Student: The target is a Hyphomicrobiales protein with a ubiquitin-like protease domain. Its site is mostly loops, with several aspartates.

Target sequence: MADARRTDFVFLPLNNAALGEQGTHWSLLFVDLRGSQPLAYHYDSSGGQNSALAQELAAKLGARLRPVLMAQQDNDYDCGVFVLDATRALTARLAEAEPPTGRPLHLDTLVADRQALLDRLSPHIGSGP

Starting antibody Fv: VH: QVQLQESGPGLVKPSETLSLTCTVSGFSVSNSLLHWVRQAPGKGLEWLGVIQGSGITAYNTPFTSRLTISVDTSKNQFSLKLSSVTAADTAVYYCARTGPQKPEHWGQGTLVTVSS VL: EIVLTQSPDFQSVTPKEKVTITCRASQSVGSELHWYQQKPDQSPKLLIKHASKLASGIPSRFSGSGSGTDFTLTINSLEAEDAATYYCQQQYDEVYTFGQGTKLEIK

The two are predicted to dock like this:
């Protein structure tokens, strides 16, 4: 049973922006701190676009980087939806049970749904078209 | 329209390498999760592995030493190589595409017989 | 490896009746349990994803339920075209597995 008060797992959204610029792609780094060396799982819905950034951050954390399977986006604009839905899916999995250390939680069946996300966020948004 | 088509030799000799190609249209292999599944005659389905278009793979445990799944983005194809085959590898081989935003699609399957 | 055990292996069923097929996982798979239909000489077709979500184009007489280790596929009012073999599949672990299959025939 996970202890939500301890820092065993860290979620780090990654953006490919250069300093002072807006980036074009978001991905997710999920860090498992339970072992003797942290493991950083990289979830990128657009192939490995953020792989170099993920490696750099993993190195700063003293973590081994591990790219993992994730559902792939069909367009060039939904990466943020994938990050949010991946975070929701991983959080739900952790609430059910902690995975064994070193066992990746692949998200290749992730449902990433922009409209469902908007519906969850918009109970009080006014009229639109 | 999305289509997947398996192709390759229908007969492979024991100890040799089984090699199959899945040719796809209607989507890009580089933006996909791509699976191989097989079914021995009269038996159930067996998942072999998956490749993400970026090259990340996962293989079913009994196959980790014999199986390679790869993607060729220039031909919009992905492939399977299974080394050191025996009669137990005789099966219909299916390729499939899964994705979060589109229906799951399967090829029609191709029978590969391992026999001398 | 997560083993999925289906019950029954085989069932002969009268049209219009309700059919229930079960799938038991050797450890919890949360809701990562999917159901496939395979007719003779055809590729498998996804029916139910994530335990209970009907796949696109699948008739509403199909439904799924369960979580954790115990799952059920239900066909309300069986039709002749539903004669097929049904498989559960888990995608919870990095290695996916199928159940052994349940063959339905029409009496």
């Amino acid at each position: 049973m996970a202890d939500a008060r301890r820092t065993d797992f860290v979620f780090l959204p990654l953006n490919n922006a250069a300093l002072g610029e807006q980036g074009t792609h978001w991905s997710l780094l999920f860090v498992d701190l339970r072992g003797s060396q942290p493991l950083a799982y990289h979830y990128d819905s657009s192939g490995g676009q953020n792989s170099a950034l993920a490696q750099e951050l993993a190195a700063k954390l003293g973590a081994r980087l591990r790219p993992v399977l994730m559902a792939q986006q069909d367009n060039d604009y939904d990466c943020g939806v994938f990050v949010l839905d991946a975070t929701r899916a991983l959080t739900a999995r952790l609430a059910e049970a902690e995975p064994p250390t070193g066992r990746p939680l692949h998200l290749d069946t992730l449902v990433a749904d922009r409209q469902a996300l908007l519906d969850r966020l918009s109970p009080h948004i006014g009229s639109g078209p | 329209q999305v289509q997947l088509q398996e192709s390759g030799p229908g007969l492979v000799k024991p100890s040799e390498t089984l090699s199959l190609t899945c040719t796809v249209s209607g989507f890009s292999v580089s933006n996909s999760l791509l699976h191989w599944v097989r079914q021995a005659p009269g038996k159930g389905l067996e998942w072999l592995g998956v490749i993400q278009g970026s090259g990340i793979t996962a293989y079913n445990t009994p196959f980790t030493s014999r199986l390679t799944i790869s993607v060729d983005t220039s031909k919009n194809q992905f492939s399977l190589k299974l080394s050191s085959v025996t009669a137990a590898d005789t099966a219909v081989y299916y390729c499939a595409r899964t994705g979060p935003q589109k229906p799951e699609h399967w090829g029609q399957g191709t029978l590969v017989t391992v026999s001398s | 490896e997560i083993v999925l055990t289906q019950s029954p292996d085989f069932q002969s069923v009268t049209p219009k009746e309700k059919v229930t097929i079960t799938c038991r996982a050797s450890q919890s798979v949360g809701s990562e349990l999917h159901w496939y239909q395979q007719k003779p000489d055809q590729s498998p077709k996804l029916l139910i994803k994530h335990a209970s979500k009907l796949a696109s184009g699948i008739p509403s007489r199909f439904s799924g339920s369960g979580s954790g280790t115990d799952f059920t596929l239900t066909i309300n009012s069986l039709e002749a075209e539903d004669a097929a073999t049904y498989y559960c599949q888990q995608q919870y672990d990095e290695v996916y597995t199928f159940g052994q299959g349940t063959k339905l025939e029409i009496k």

Tutor: Every structure and binding outcome here comes from computation rather than experiment. H: and L: mark the antibody's heavy and light chains, each numbered sequentially; unprefixed residues are the target's.

Student: In CDR-H1, H:S30 grazes Q72, and H:N31 grazes Q72 and Q73. H:S30R/H:N31R would impair recognition. True?

Tutor: Not true; predicted recognition improves, making this the incumbent, the design that subsequent mutations build on. H:R30 makes only glancing contact, while H:R31 rests against S46, hydrogen-bonds to the N75 backbone and forms a salt bridge with D76. Positive charge probably suits this acidic loop, though the pair isolates neither mutation.

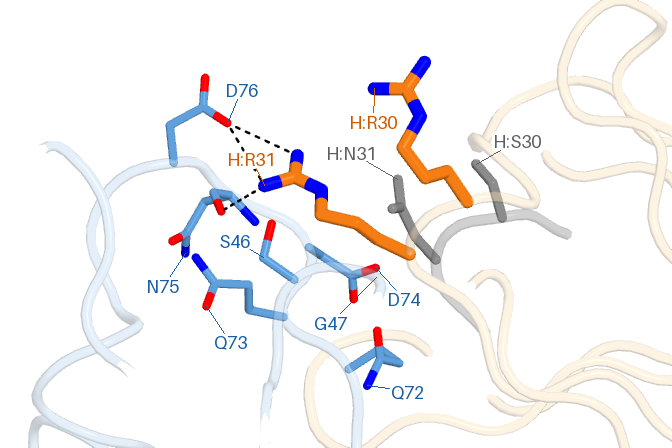
H:S30R/H:N31R near S46, G47, N75 and D76, with old side chains gray, new ones orange and target residues blue. Each close-up shows one of several predicted models, with close polar atoms joined by dashes; only those that persist from model to model count as bonds in the text.

Student: H:K102 in CDR-H3 lies against D74. Does H:K102T tend to improve or spoil binding?

Tutor: Seemingly neither, by prediction, so the incumbent stays. Threonine hydrogen-bonds to D74, perhaps offsetting the lost charge.

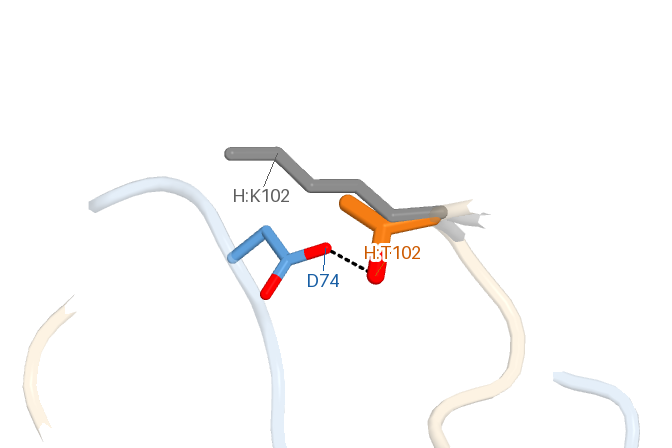
H:K102T beside D74.

Student: H:S32 in CDR-H1 just brushes Q72. Would H:S32Y hurt the binder's grip?

Tutor: Yes, predicted binding is far weaker. The variant has no reliable placement, so contacts cannot explain why; tyrosine may simply be too bulky here.

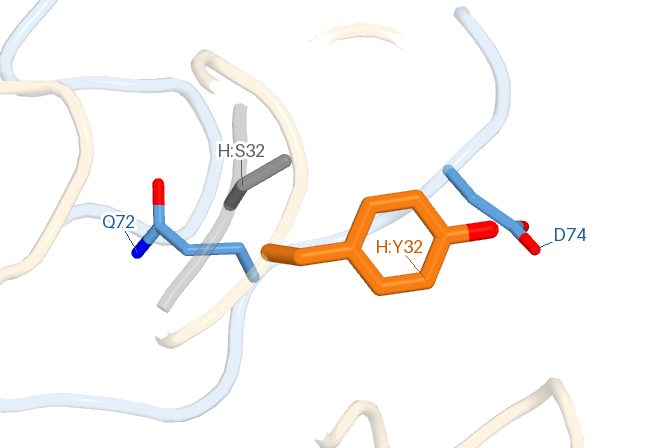
H:S32Y near Q72 and D74.

Student: H:S54 in CDR-H2 sits against G47. H:S54D would impair recognition. True?

Tutor: Not true; modelled recognition stays steady, and serine is kept. Aspartate touches G47 and G48, but glycines offer no charged partner, which may be why nothing is gained.

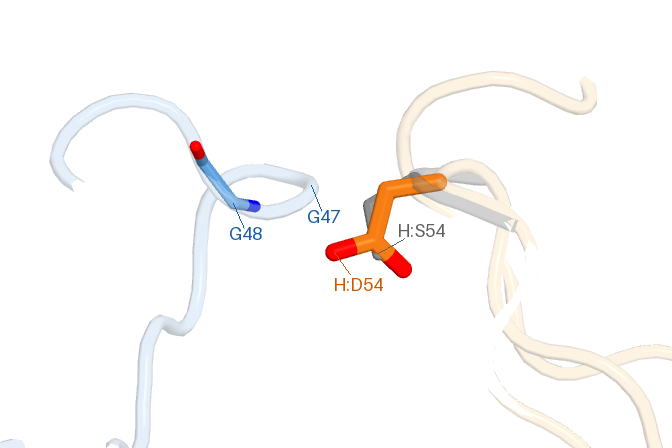
H:S54D beside G47 and G48.

Student: L:Y96 in CDR-L3 leans on D108 and hydrogen-bonds to it. Does L:Y96K improve or spoil binding?

Tutor: It improves predicted binding and joins the incumbent. Lysine forms a salt bridge with D108, which apparently outweighs losing the bridge between L:D93 and R103.

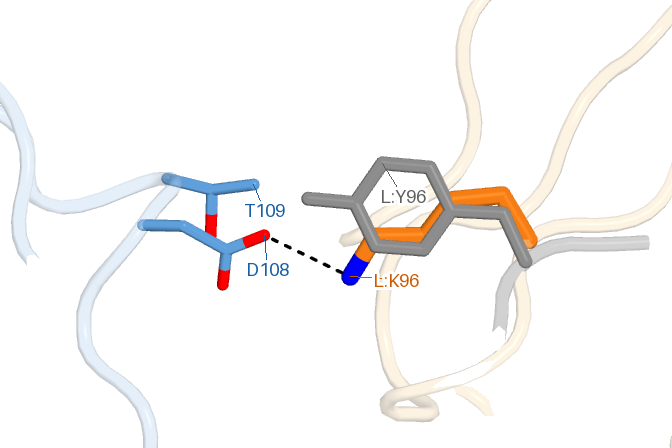
L:Y96K near D108 and T109.

Student: H:P100 in CDR-H3 nestles against A71 and F82, while L:E32 in CDR-L1 hydrogen-bonds to T109. Would H:P100Y/L:E32Y hurt the grip?

Tutor: Yes, binding is expected to weaken. H:Y100 contacts Q73 and F82 and hydrogen-bonds to D78 and the A112 backbone. However, L:Y32 touches T109 without the hydrogen bond, and H:Q101 leaves F82 and rearranges its bonding to D74. The new contacts may not repay those disturbed, but neither mutation can be blamed alone.

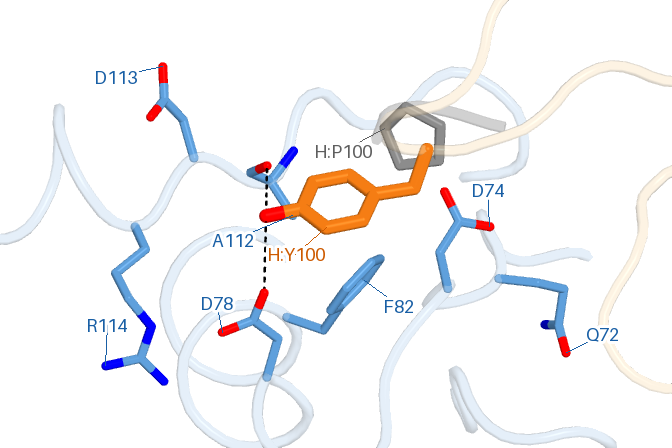
H:P100Y near D74, D78, F82 and A112.

Student: H:L33 in CDR-H1 rests on D108, and H:K102 touches D74, now also bonding to it through its own backbone. H:L33K/H:K102T would impair recognition. True?

Tutor: True, predicted recognition suffers greatly. H:K33 gains a salt bridge with D108 and a hydrogen bond to its backbone, but H:T102 has no stable contact. H:R97 also loses its bridge to D74, H:I56 leaves V68, and H:P100 leaves F82. Since H:K102T alone is neutral in an earlier background, I suspect the lysine, perhaps crowding L:K96 at D108, or the combination.

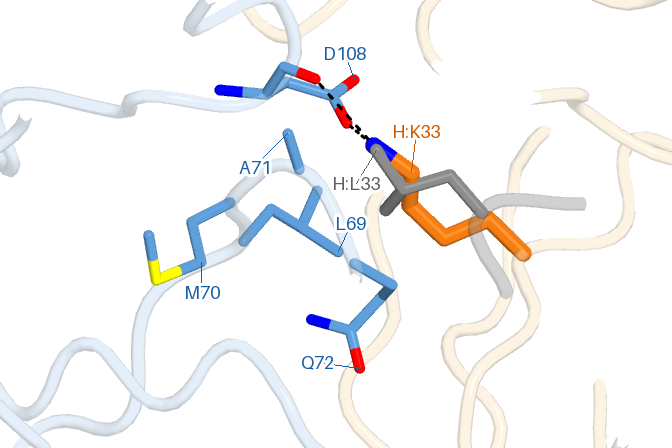
H:L33K near M70, A71, Q72 and D108.

Student: H:R97 in CDR-H3 makes that salt bridge with D74. Does H:R97A tend to improve or spoil binding?

Tutor: It spoils computed binding badly. Alanine holds no lasting contact, and H:R31 slips off S46, although L:Y92 picks up R93. The charge pair with D74 looks like an anchor.

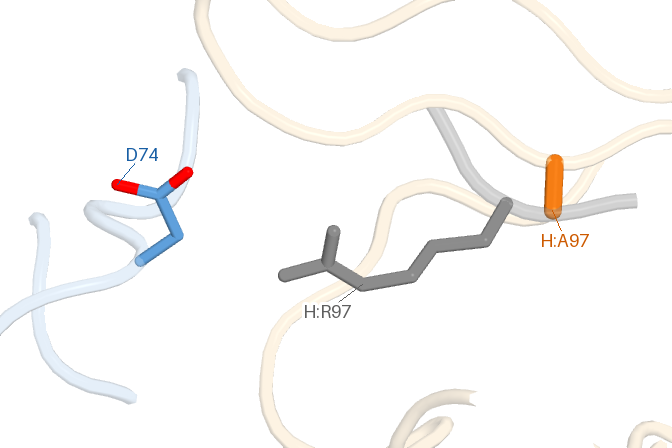
H:R97A beside D74.

Student: H:R31 engages S46, N75 and D76, while H:S32 skims Q72. Would H:R31N/H:S32N hurt the grip?

Tutor: Yes, modelled binding weakens. Both asparagines only graze the target. CDR-H3 gains contacts with L110, V111 and A112, but H:R97 and H:Q101 lose bonds to D74, and H:P100 leaves F82. A looser hold on the acidic loop is the likely cost.

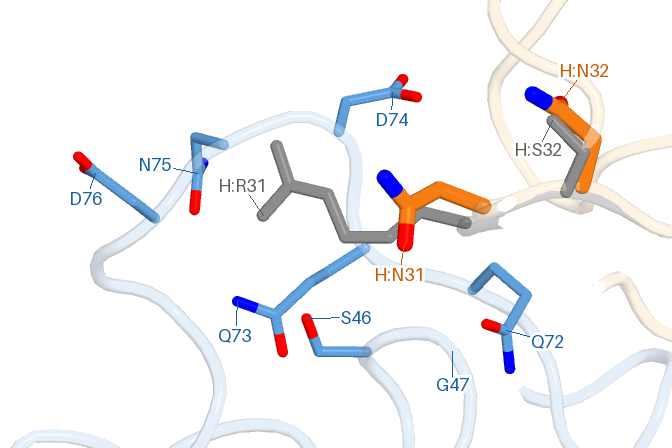
H:R31N/H:S32N near S46, Q72, N75 and D76.

Student: H:R30 lies against G47 in the incumbent. H:R30T would impair recognition. True?

Tutor: True, by prediction. Threonine only brushes G47 and Q72, and neighbouring H:R31 shifts from S46 toward D74, losing its hydrogen bond to N75. A short, branched side chain may reach G47 poorly.

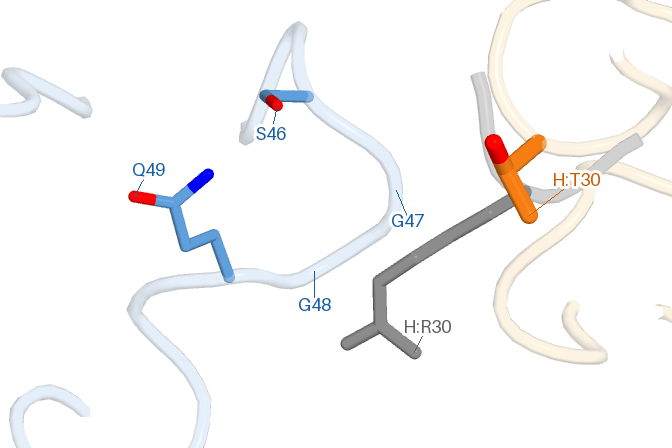
H:R30T near S46, G47 and G48.

Student: H:Q52 in CDR-H2 hydrogen-bonds to the M70 backbone and contacts Q72; L:D93 in CDR-L3 scarcely reaches R103. Does H:Q52F/L:D93Y improve or spoil binding?

Tutor: It spoils predicted binding severely, leaving no trustworthy arrangement to read contacts from. Phenylalanine cannot make glutamine's hydrogen bond, a plausible cause, but L:D93Y may contribute.

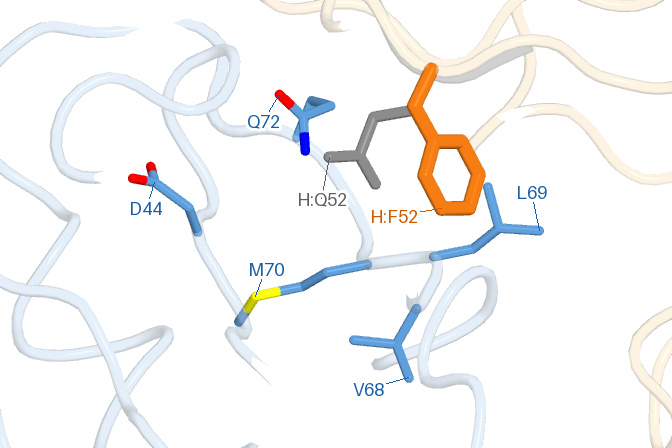
H:Q52F, overlaid on the incumbent's pose, near L69, M70 and Q72.

Student: H:A58 in CDR-H2 hardly reaches L69. Would H:A58V hurt the grip?

Tutor: No, the predicted grip improves, and this becomes the incumbent. Valine settles against L69, its extra methyl groups probably filling a small hydrophobic gap.

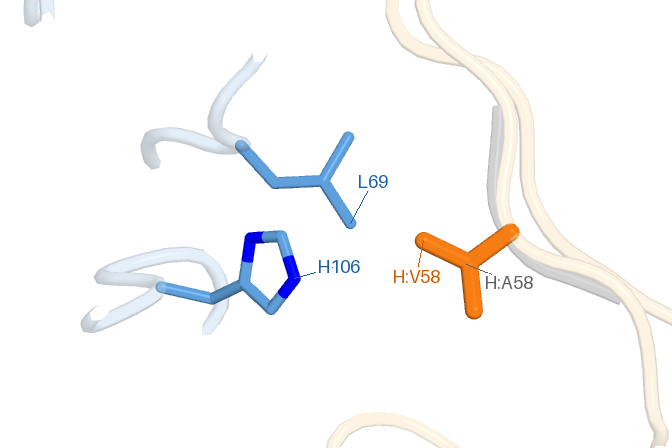
H:A58V near L69 and H106.

Student: L:Q91 in CDR-L3 rests against T109. L:Q91N would impair recognition. True?

Tutor: True, computed recognition declines. The shorter asparagine still meets T109, while the target's H106 trades a hydrogen bond with L:E94 for one with the L:Y92 backbone. These contacts do not clearly explain the decline.

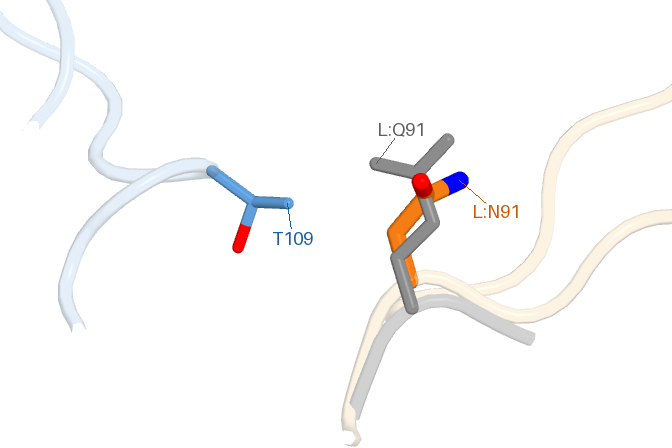
L:Q91N beside T109.

Student: H:R31 still holds S46, N75 and D76. Does H:R31T alone tend to improve or spoil binding?

Tutor: It tends to spoil it in the predictions. Threonine merely skims S46, G47 and Q72, without the hydrogen bond or salt bridge. This isolates the position and suggests that arginine's reach and charge matter.

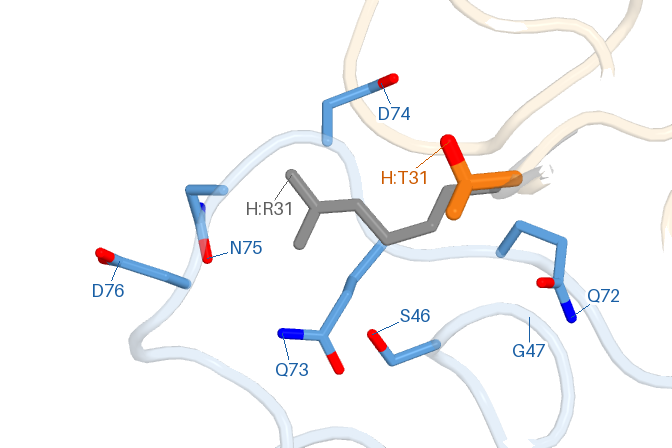
H:R31T near S46, N75 and D76.

Student: H:R30 touches G47 and now also hydrogen-bonds to its backbone. Would H:R30Q hurt the grip?

Tutor: No, binding is expected to hold steady, and arginine stays. Glutamine keeps the same contacts. Given threonine's result, length and hydrogen bonding seem more important here than charge.

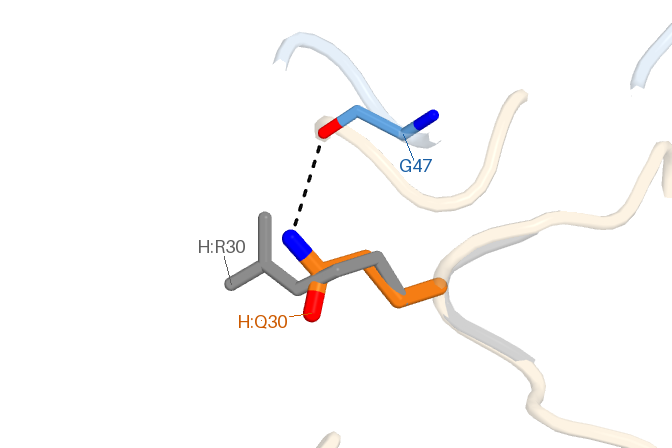
H:R30Q beside G47.

Student: Which design is best overall?

Tutor: The one carrying H:S30R/H:N31R/H:A58V/L:Y96K. Its interface is confidently modelled, and its predicted binding is far better than the starting design's.

Its sequence: VH: QVQLQESGPGLVKPSETLSLTCTVSGFSVRRSLLHWVRQAPGKGLEWLGVIQGSGITVYNTPFTSRLTISVDTSKNQFSLKLSSVTAADTAVYYCARTGPQKPEHWGQGTLVTVSS VL: EIVLTQSPDFQSVTPKEKVTITCRASQSVGSELHWYQQKPDQSPKLLIKHASKLASGIPSRFSGSGSGTDFTLTINSLEAEDAATYYCQQQYDEVKTFGQGTKLEIK

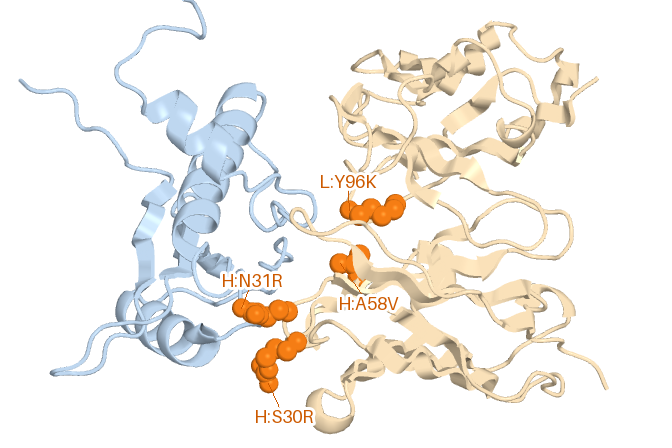
The whole final complex, with the target pale blue, the binder pale orange and side chains that differ from the start as orange spheres.

Student: What does this target want from a binder?

Tutor: The predictions favor long, positive side chains facing its aspartates: H:R97 at D74, H:R31 at D76 and L:K96 at D108. They also favor a long hydrogen-bond donor, arginine or glutamine, at H:30 beside G47, and hydrophobic H:V58 joining H:I56 against L69. The best design retains L:Q91 at T109, H:Q52 at the M70 backbone, and H:P100 and H:Q101 against F82, though of these only L:Q91 is varied alone. H:54 tolerates aspartate, and H:102 tolerates threonine as a lone change.

They disfavor removing the H:R97 side chain, shortening L:Q91, placing threonine at H:30 or H:31, and putting tyrosine at H:32. The paired variants also caution, less certainly, against aromatic rings at H:52 or H:100 and another lysine beside D108.